Designing a nanobody against a Neisseriaceae phage associated protein

The starting design is a nanobody (VHH) modelled against a small phage associated protein from Neisseriaceae, with its CDR3 loop making most of the contacts.

Target sequence: MSGLIRVYVVQSLNSGDFLCPYEGDVGFTPYLYRAGFFYNYEEAVETALEEIGQNFHVFGFWADQDKQVN

Starting nanobody: QVQLVESGGGLVQAGGSLRLSCTASGRTSIVGPMAWFRQAPGKERDRVSAISRSGDNTWYHDSVKGRFTISRDNAKNTVYLQMNSLKPEDTAVYYCAAKLRIGRLPDDDYDYWGQGTQVTVSS

Modelled complex:
Amino acid sequence: MSGLIRVYVVQSLNSGDFLCPYEGDVGFTPYLYRAGFFYNYEEAVETALEEIGQNFHVFGFWADQDKQVN
Amino acid sequence: QVQLVESGGGLVQAGGSLRLSCTASGRTSIVGPMAWFRQAPGKERDRVSAISRSGDNTWYHDSVKGRFTISRDNAKNTVYLQMNSLKPEDTAVYYCAAKLRIGRLPDDDYDYWGQGTQVTVSS
Repeated sequence: MSGLIRVYVVQSLNSGDFLCPYEGDVGFTPYLYRAGFFYNYEEAVETALEEIGQNFHVFGFWADQDKQVN
Repeated sequence: QVQLVESGGGLVQAGGSLRLSCTASGRTSIVGPMAWFRQAPGKERDRVSAISRSGDNTWYHDSVKGRFTISRDNAKNTVYLQMNSLKPEDTAVYYCAAKLRIGRLPDDDYDYWGQGTQVTVSS
């Protein structure tokens, strides 16, 4: 538990791309390793509804706070 | 792009109160967590308090716990810092900062910053 945090990633099922931070805004990337993270499931869904609409999937997994993810 | 503007700073006597406001404008739908920082002359900029986008999760530096309260009103795109029982040690320029609602790991950086508002607490 300590050192691991729950994170969520959003994928558009229209394109297969993932939501990510992009130039101070929300954008899309085809690469999972560049996907942005949400720390709250409800925020992921809300953002997905705004940026994609209904056709998306939210993936949850555990991430190490001290580990670089690039 | 998002702009942040602070207001509510000023001169107050020790034991007094101030309420700071920070209003976001521009593409505010992308704004996530927000925070207040402060920087006194010759000191590093330190985070004072933070709040999640929903307002449900808050954080306070130990030096302000019990005296300061952070809140937000998303309908007005505004975050507040209610500062009670002010001490001369609270004298600083206070900055509003915001993160995007989507982030990267490690997520230590704030994406947007205001220009700051001076708070001066006299004895």

Numbering runs sequentially along each chain rather than following an antibody scheme. CDR3 lays L100, I102 and L105 against a largely nonpolar target surface that includes P21, F37 and F38, while the nanobody's R27, R53 and R101 pair with acidic target side chains. Every structure and every effect on binding described here is computed, and none is measured.

Each variant carries two swaps in the nanobody and is compared with the baseline, the best design up to that point.

1. What do L100V and Y112Q do in CDR3? The variant ranks far worse, with no reliable pose. In the baseline, L100 rests on target P21, G24 and D25, and Y112 hydrogen-bonds to the backbone of that same G24. Shortening both may remove too much support from one target loop.

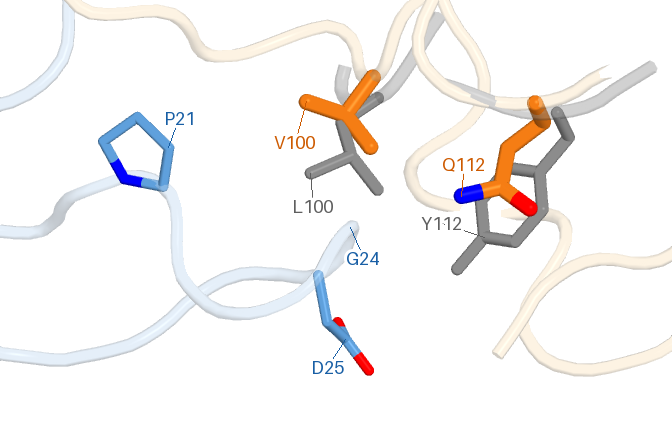
L100V and Y112Q near target P21, G24 and D25, with old side chains gray, new ones orange and target residues blue. Throughout, dashed lines are the polar contacts of just the one model drawn; a bond that most other predictions lack is treated as absent in the text.

2. How does CDR3 take I102S with D107V? It ranks far worse and cannot be placed with confidence. D107 only grazes the target, but I102 nestles among target L19, C20, P21, G36 and F38. A small, polar serine would fill that site poorly, making it the likelier cause.

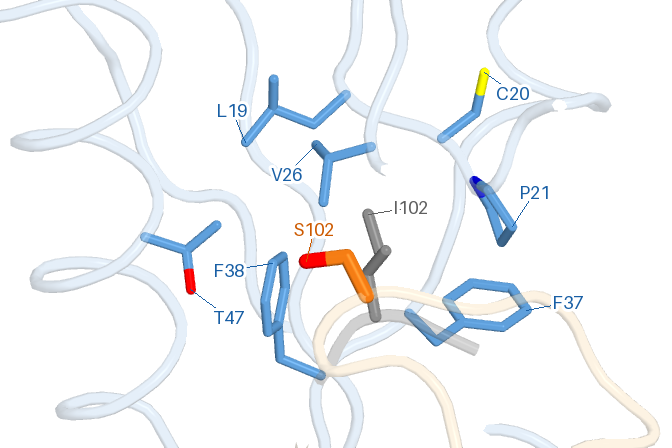
I102S laid onto the earlier design's pose, among target L19, C20, P21, F37 and F38.

3. What about L100R with G103W? This pair ranks far worse, again without a trustworthy pose. Arginine puts a charge where leucine packed. G103 forms a backbone-to-backbone hydrogen bond with target F37, and so close an approach may leave little room for tryptophan.

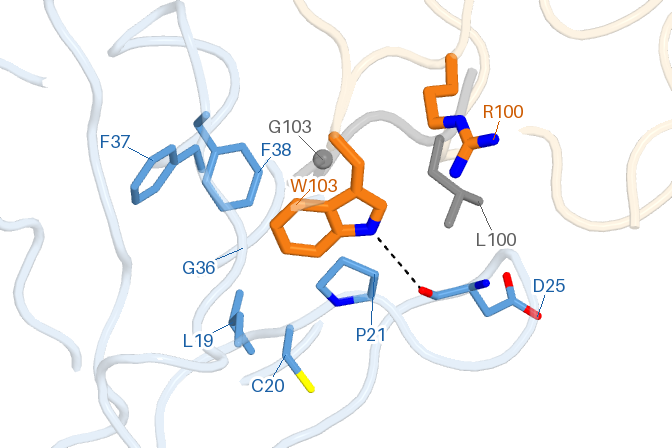
G103W and L100R near target P21, D25, F37 and F38.

4. And L100R with R104T? The variant ranks worse, and its pose shifts. R100 finds no lasting contact, while T104 still touches target P21 but lacks arginine's hydrogen bond to its backbone. The nanobody's R27 also loses its salt bridges to target D25 and E51, and new contacts elsewhere apparently fail to compensate.

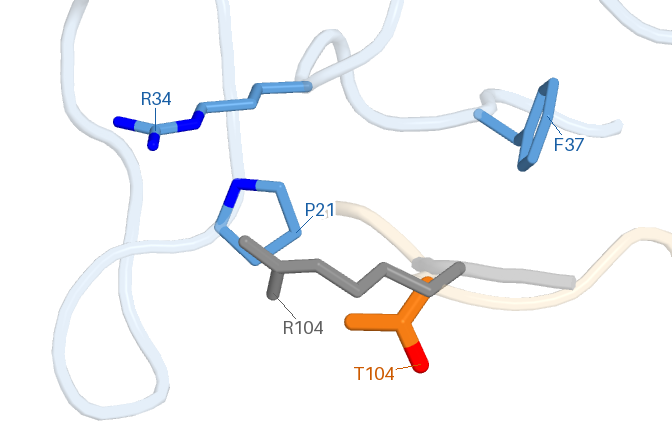
R104T beside target P21, R34 and F37.

5. What follows from N57K in CDR2 and R101I in CDR3? The variant ranks far better and becomes the baseline. R101 formed salt bridges with target E43, E46 and E50 and a hydrogen bond with T47; isoleucine instead packs against target F38 and E43. Position 57 has no steady contact before or after, so the gain probably comes from 101, though neither swap is tested alone. Salt bridges carry a cost in shedding water, and nonpolar packing can outweigh them.

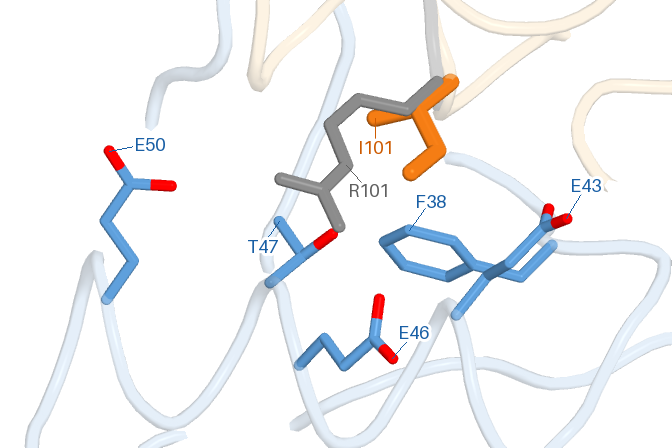
R101I with target F38, E43, E46, T47 and E50.

6. How do I101V and D108W fare? They rank worse. Valine still reaches target F38 and E43, but with one carbon fewer it may fill the space less well. Position 108 goes from brushing target V69 to packing on D66, with no net benefit for the pair.

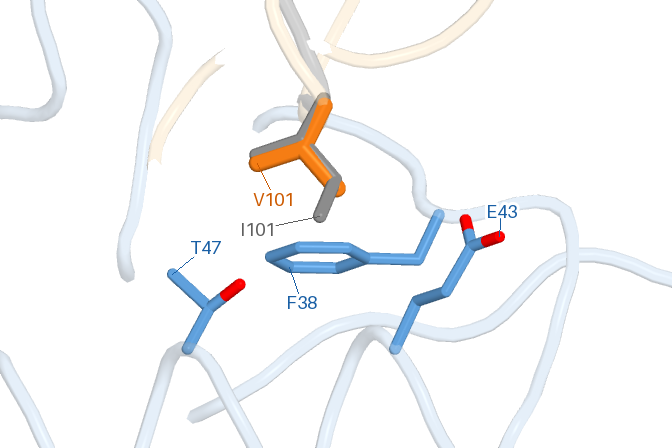
I101V next to target F38, E43 and T47.

7. What happens with R53G in CDR2 and I101F? The result ranks far worse, and no dependable pose emerges. Glycine removes the side chain that lay against target E43, while phenylalanine may be too bulky for isoleucine's place beside target F38. Either could be responsible.

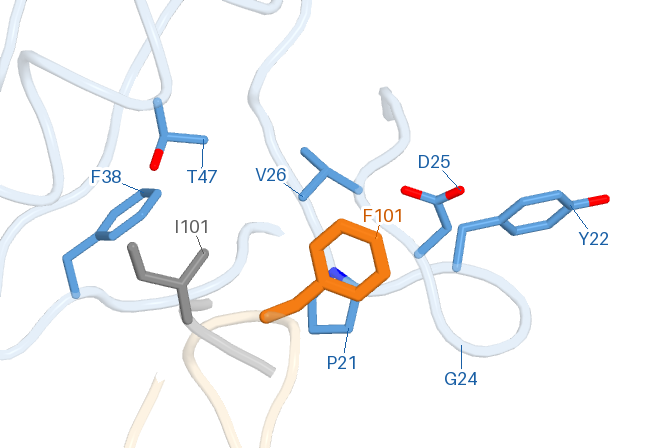
I101F laid onto the earlier design's pose, near target V26, F38 and T47.

8. Where does I101L with L105F land? It ranks far worse. Leucine at 101 keeps isoleucine's partners, target F38 and E43. The clearer loss is at 105, where leucine packed on target F37, Y39 and Q68 and phenylalanine holds no stable contact. The neighboring R104 also lets go of target P21, suggesting a disturbed loop.

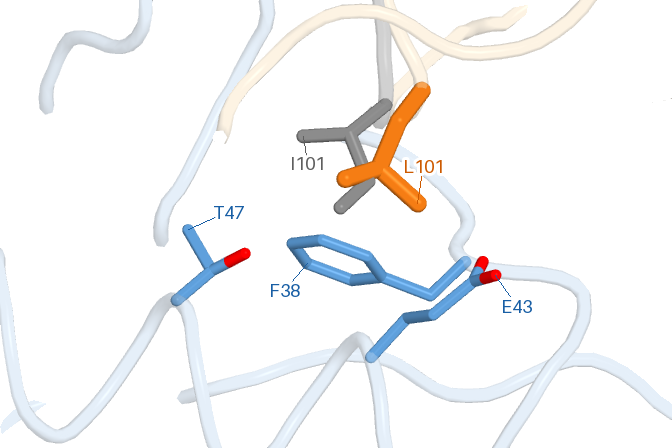
I101L beside target F38, E43 and T47.

9. What comes of I101P and P106G? The variant ranks far worse. P101 keeps target F38 but exchanges E43 for V26 and T47, and G106 merely skims target Y39 where proline had no steady contact. The nanobody's S29 and R104 lose hydrogen bonds to target E50 and P21. Moving a proline within CDR3 may reshape its backbone unfavorably.

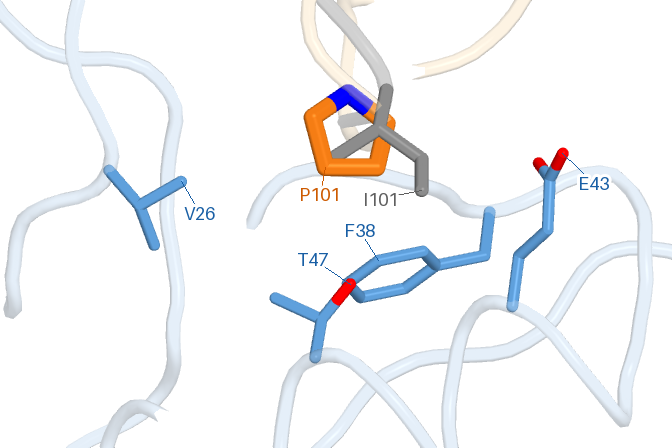
I101P among target V26, F38, E43 and T47.

10. What is the effect of R27K in CDR1 with L100N? Together they rank far worse. Arginine at 27 bridges target D25, E50 and E51, whereas lysine, with its smaller charged group, misses E50. N100 hydrogen-bonds to the backbone of target D25 but gives up leucine's packing on P21, G24 and D25, plausibly a poor trade.

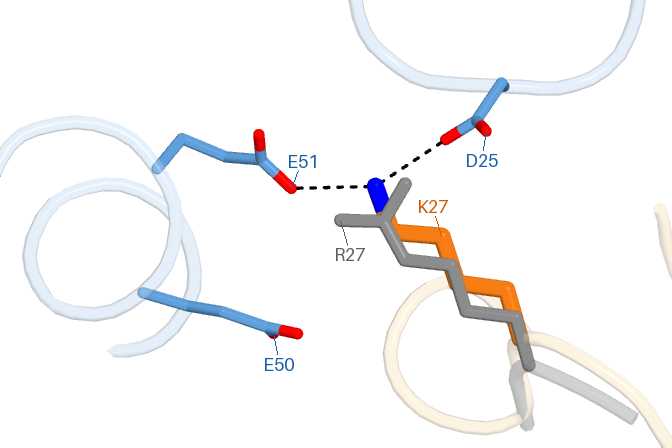
R27K facing target D25, E50 and E51.

11. How does P33A in CDR1 combine with P106G? This variant ranks better, and both swaps are carried forward. Neither proline had a steady contact. A33 now packs on target N70, the G106 backbone hydrogen-bonds to target D66, and L105 gains target A63. Removing the prolines may let the loops settle against the target's C-terminal stretch. Since P106G also appears in variant 9, the loss there probably owes more to I101P.

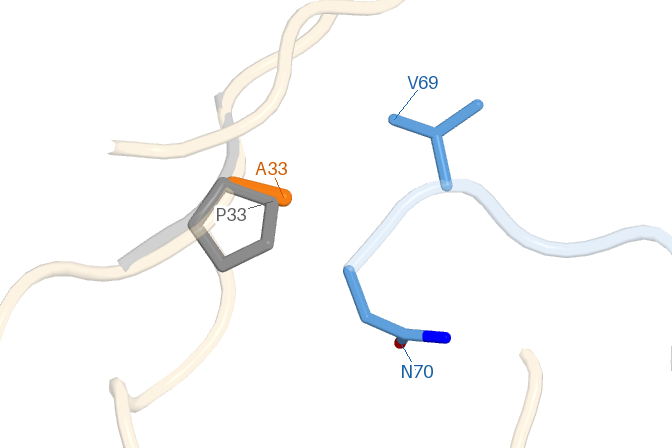
P33A near target V69 and N70.

12. What do I30L in CDR1 and G103E bring? They rank worse. Leucine at 30 keeps isoleucine's contacts with target D25 and V26. E103 preserves the backbone bond to target F37 and adds packing on Y39, which L105 then loses. A side chain at 103 may therefore compete with its neighbor for space.

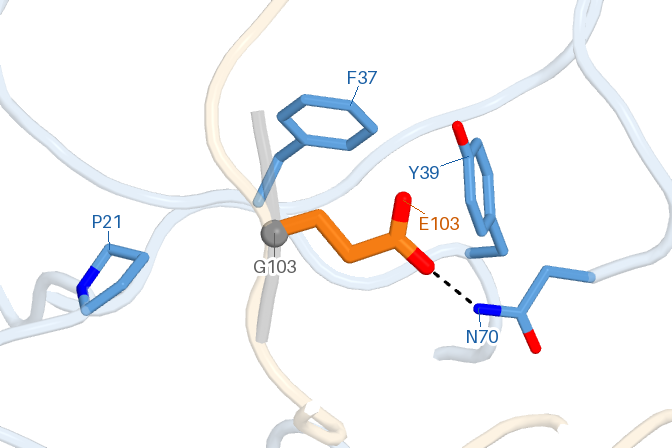
G103E with target P21, F37, Y39 and N70.

13. What about S29N in CDR1 with Y112R? The pair ranks far worse. Asparagine retains serine's hydrogen bond to target E50, but R112 only leans on target G24, without tyrosine's bond to its backbone. Contacts with target F37, V69 and N70 drop away elsewhere, so Y112 may help hold the whole pose.

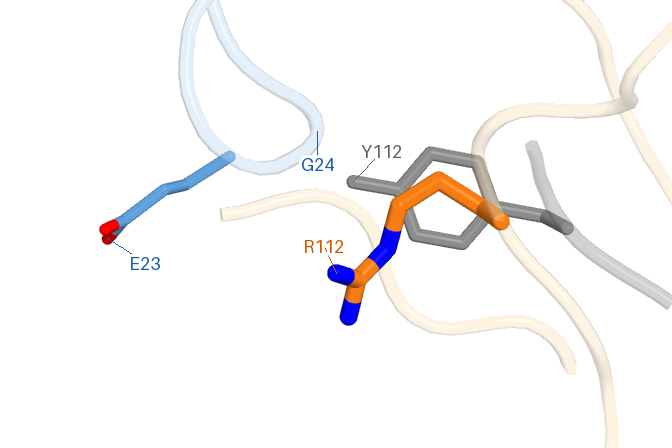
Y112R beside target E23 and G24.

14. How do L100F and L105F perform? The variant ranks far worse. F100 trades target G24 for V26, and F105 keeps target F37 but exchanges Y39 and A63 for F61. Between them, I102 loses target L19 and F37, as though the larger rings unseat it.

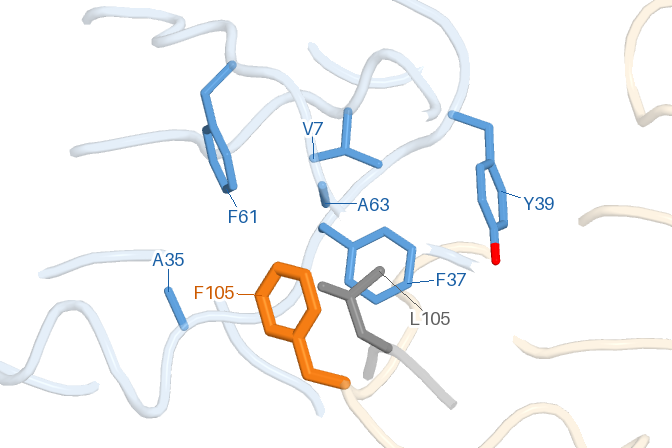
L105F among target V7, F37, Y39, F61 and A63.

15. And L100H with L105I? These also rank far worse. Histidine keeps target P21 and D25 and bonds to the D25 backbone, but loses G24. Of leucine's three target partners, I105 retains only F37. Isoleucine matches leucine in size but branches nearer the backbone, so shape seems to matter here.

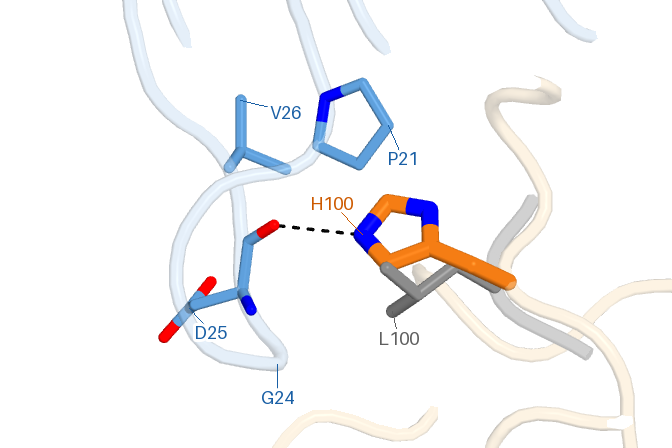
L100H against target P21, G24, D25 and V26.

16. What results from R104N and Y112K? The design ranks far worse. Arginine's packing on target P21 dwindles to asparagine's light touches on P21, F37 and Y39. K112 rests on target G24 without the hydrogen bond, and I102 loses target F37. Both losses echo variant 13, which points toward the missing tyrosine.

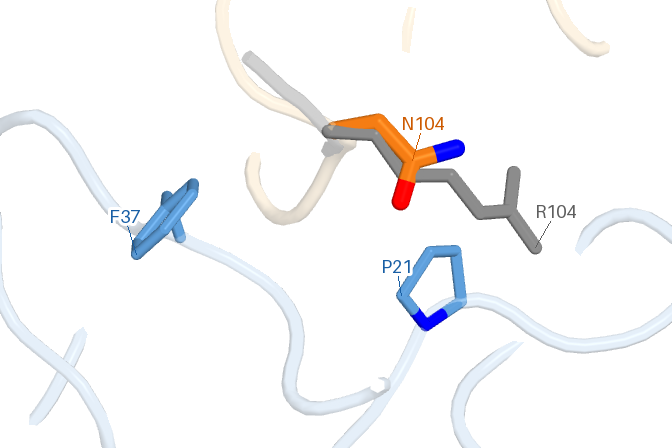
R104N near target P21 and F37.

17. What does I101L do alongside D107R? The variant ranks worse. L101 still packs on target F38 and E43, and position 107 keeps its backbone bond to target Q68. Farther off, the nanobody's K99 gains bonds to target V69 and N70, while I30 and I102 lose target V26 and F37. The contacts do not clearly explain the result.

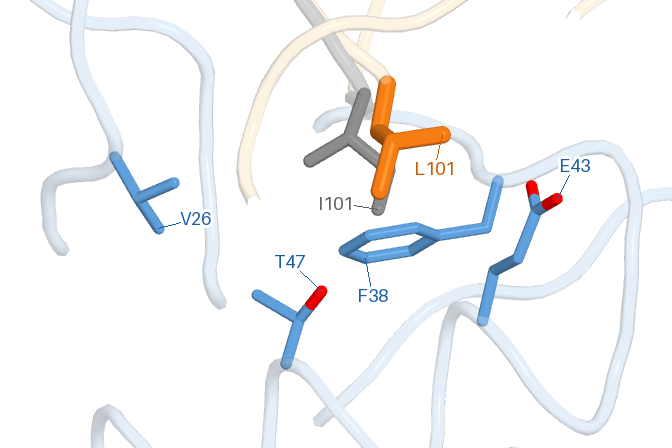
I101L with target V26, F38, E43 and T47.

18. How do R104P and D107S turn out? They rank better and join the baseline. Both positions actually loosen their contacts: P104 only brushes target P21, F37 and Y39, and S107 loses aspartate's backbone bond to target Q68. The gains lie elsewhere, as A33 packs on target V69, K99 bonds to the V69 backbone, and R53 pairs backbones with target N70. Asparagine at 104 made the same light touches, so any benefit from proline may lie in shaping the loop.

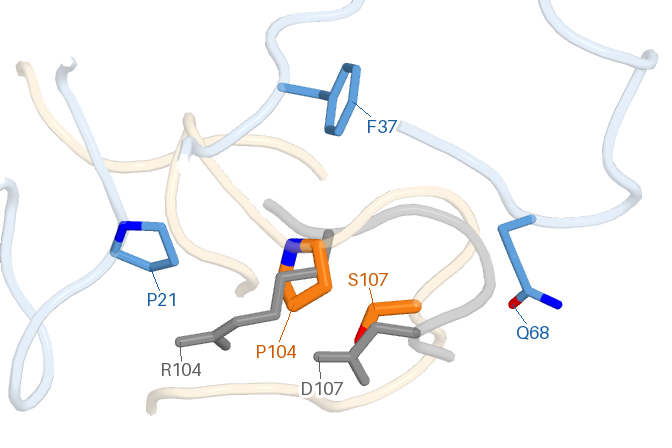
R104P and D107S near target P21, F37 and Q68.

This last variant is the best overall. It carries P33A, N57K, R101I, R104P, P106G and D107S, ranks far better than the start, and has a confidently predicted interface.

Final nanobody: QVQLVESGGGLVQAGGSLRLSCTASGRTSIVGAMAWFRQAPGKERDRVSAISRSGDKTWYHDSVKGRFTISRDNAKNTVYLQMNSLKPEDTAVYYCAAKLIIGPLGSDDYDYWGQGTQVTVSS

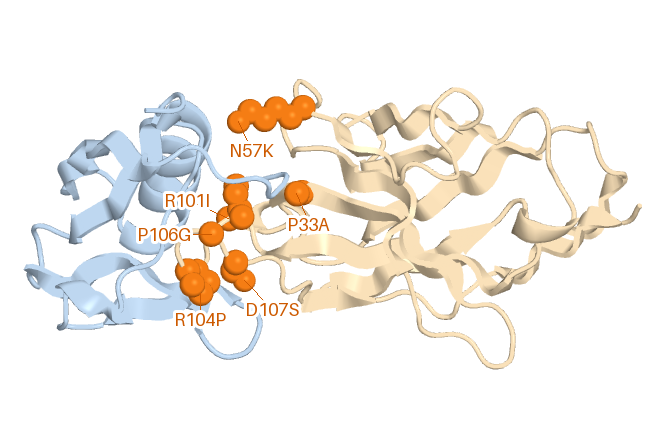
The final complex, with the target pale blue, the nanobody pale orange and the side chains that differ from the start as orange spheres.

What does this target want from a binder? With the caution that swaps always come in pairs, the predictions favor a core of medium-sized aliphatic side chains in CDR3: leucine at 100 on target G24 and D25, isoleucine at 101 on F38 and E43, isoleucine at 102 among L19, C20, P21, F37 and F38, and leucine at 105 on V7, F37, Y39 and A63. Glycine suits 103, where the backbone meets target F37.

Around that core, they favor arginine at 27 for target D25, E50 and E51, and tyrosine at 112 for the target G24 backbone. Small residues at 33, 106 and 107, together with proline at 104, accompany closer contact with target V69 and N70. They disfavor aromatic, polar or charged replacements in the core, and even near relatives such as valine or leucine at 101 appear only in variants that rank worse.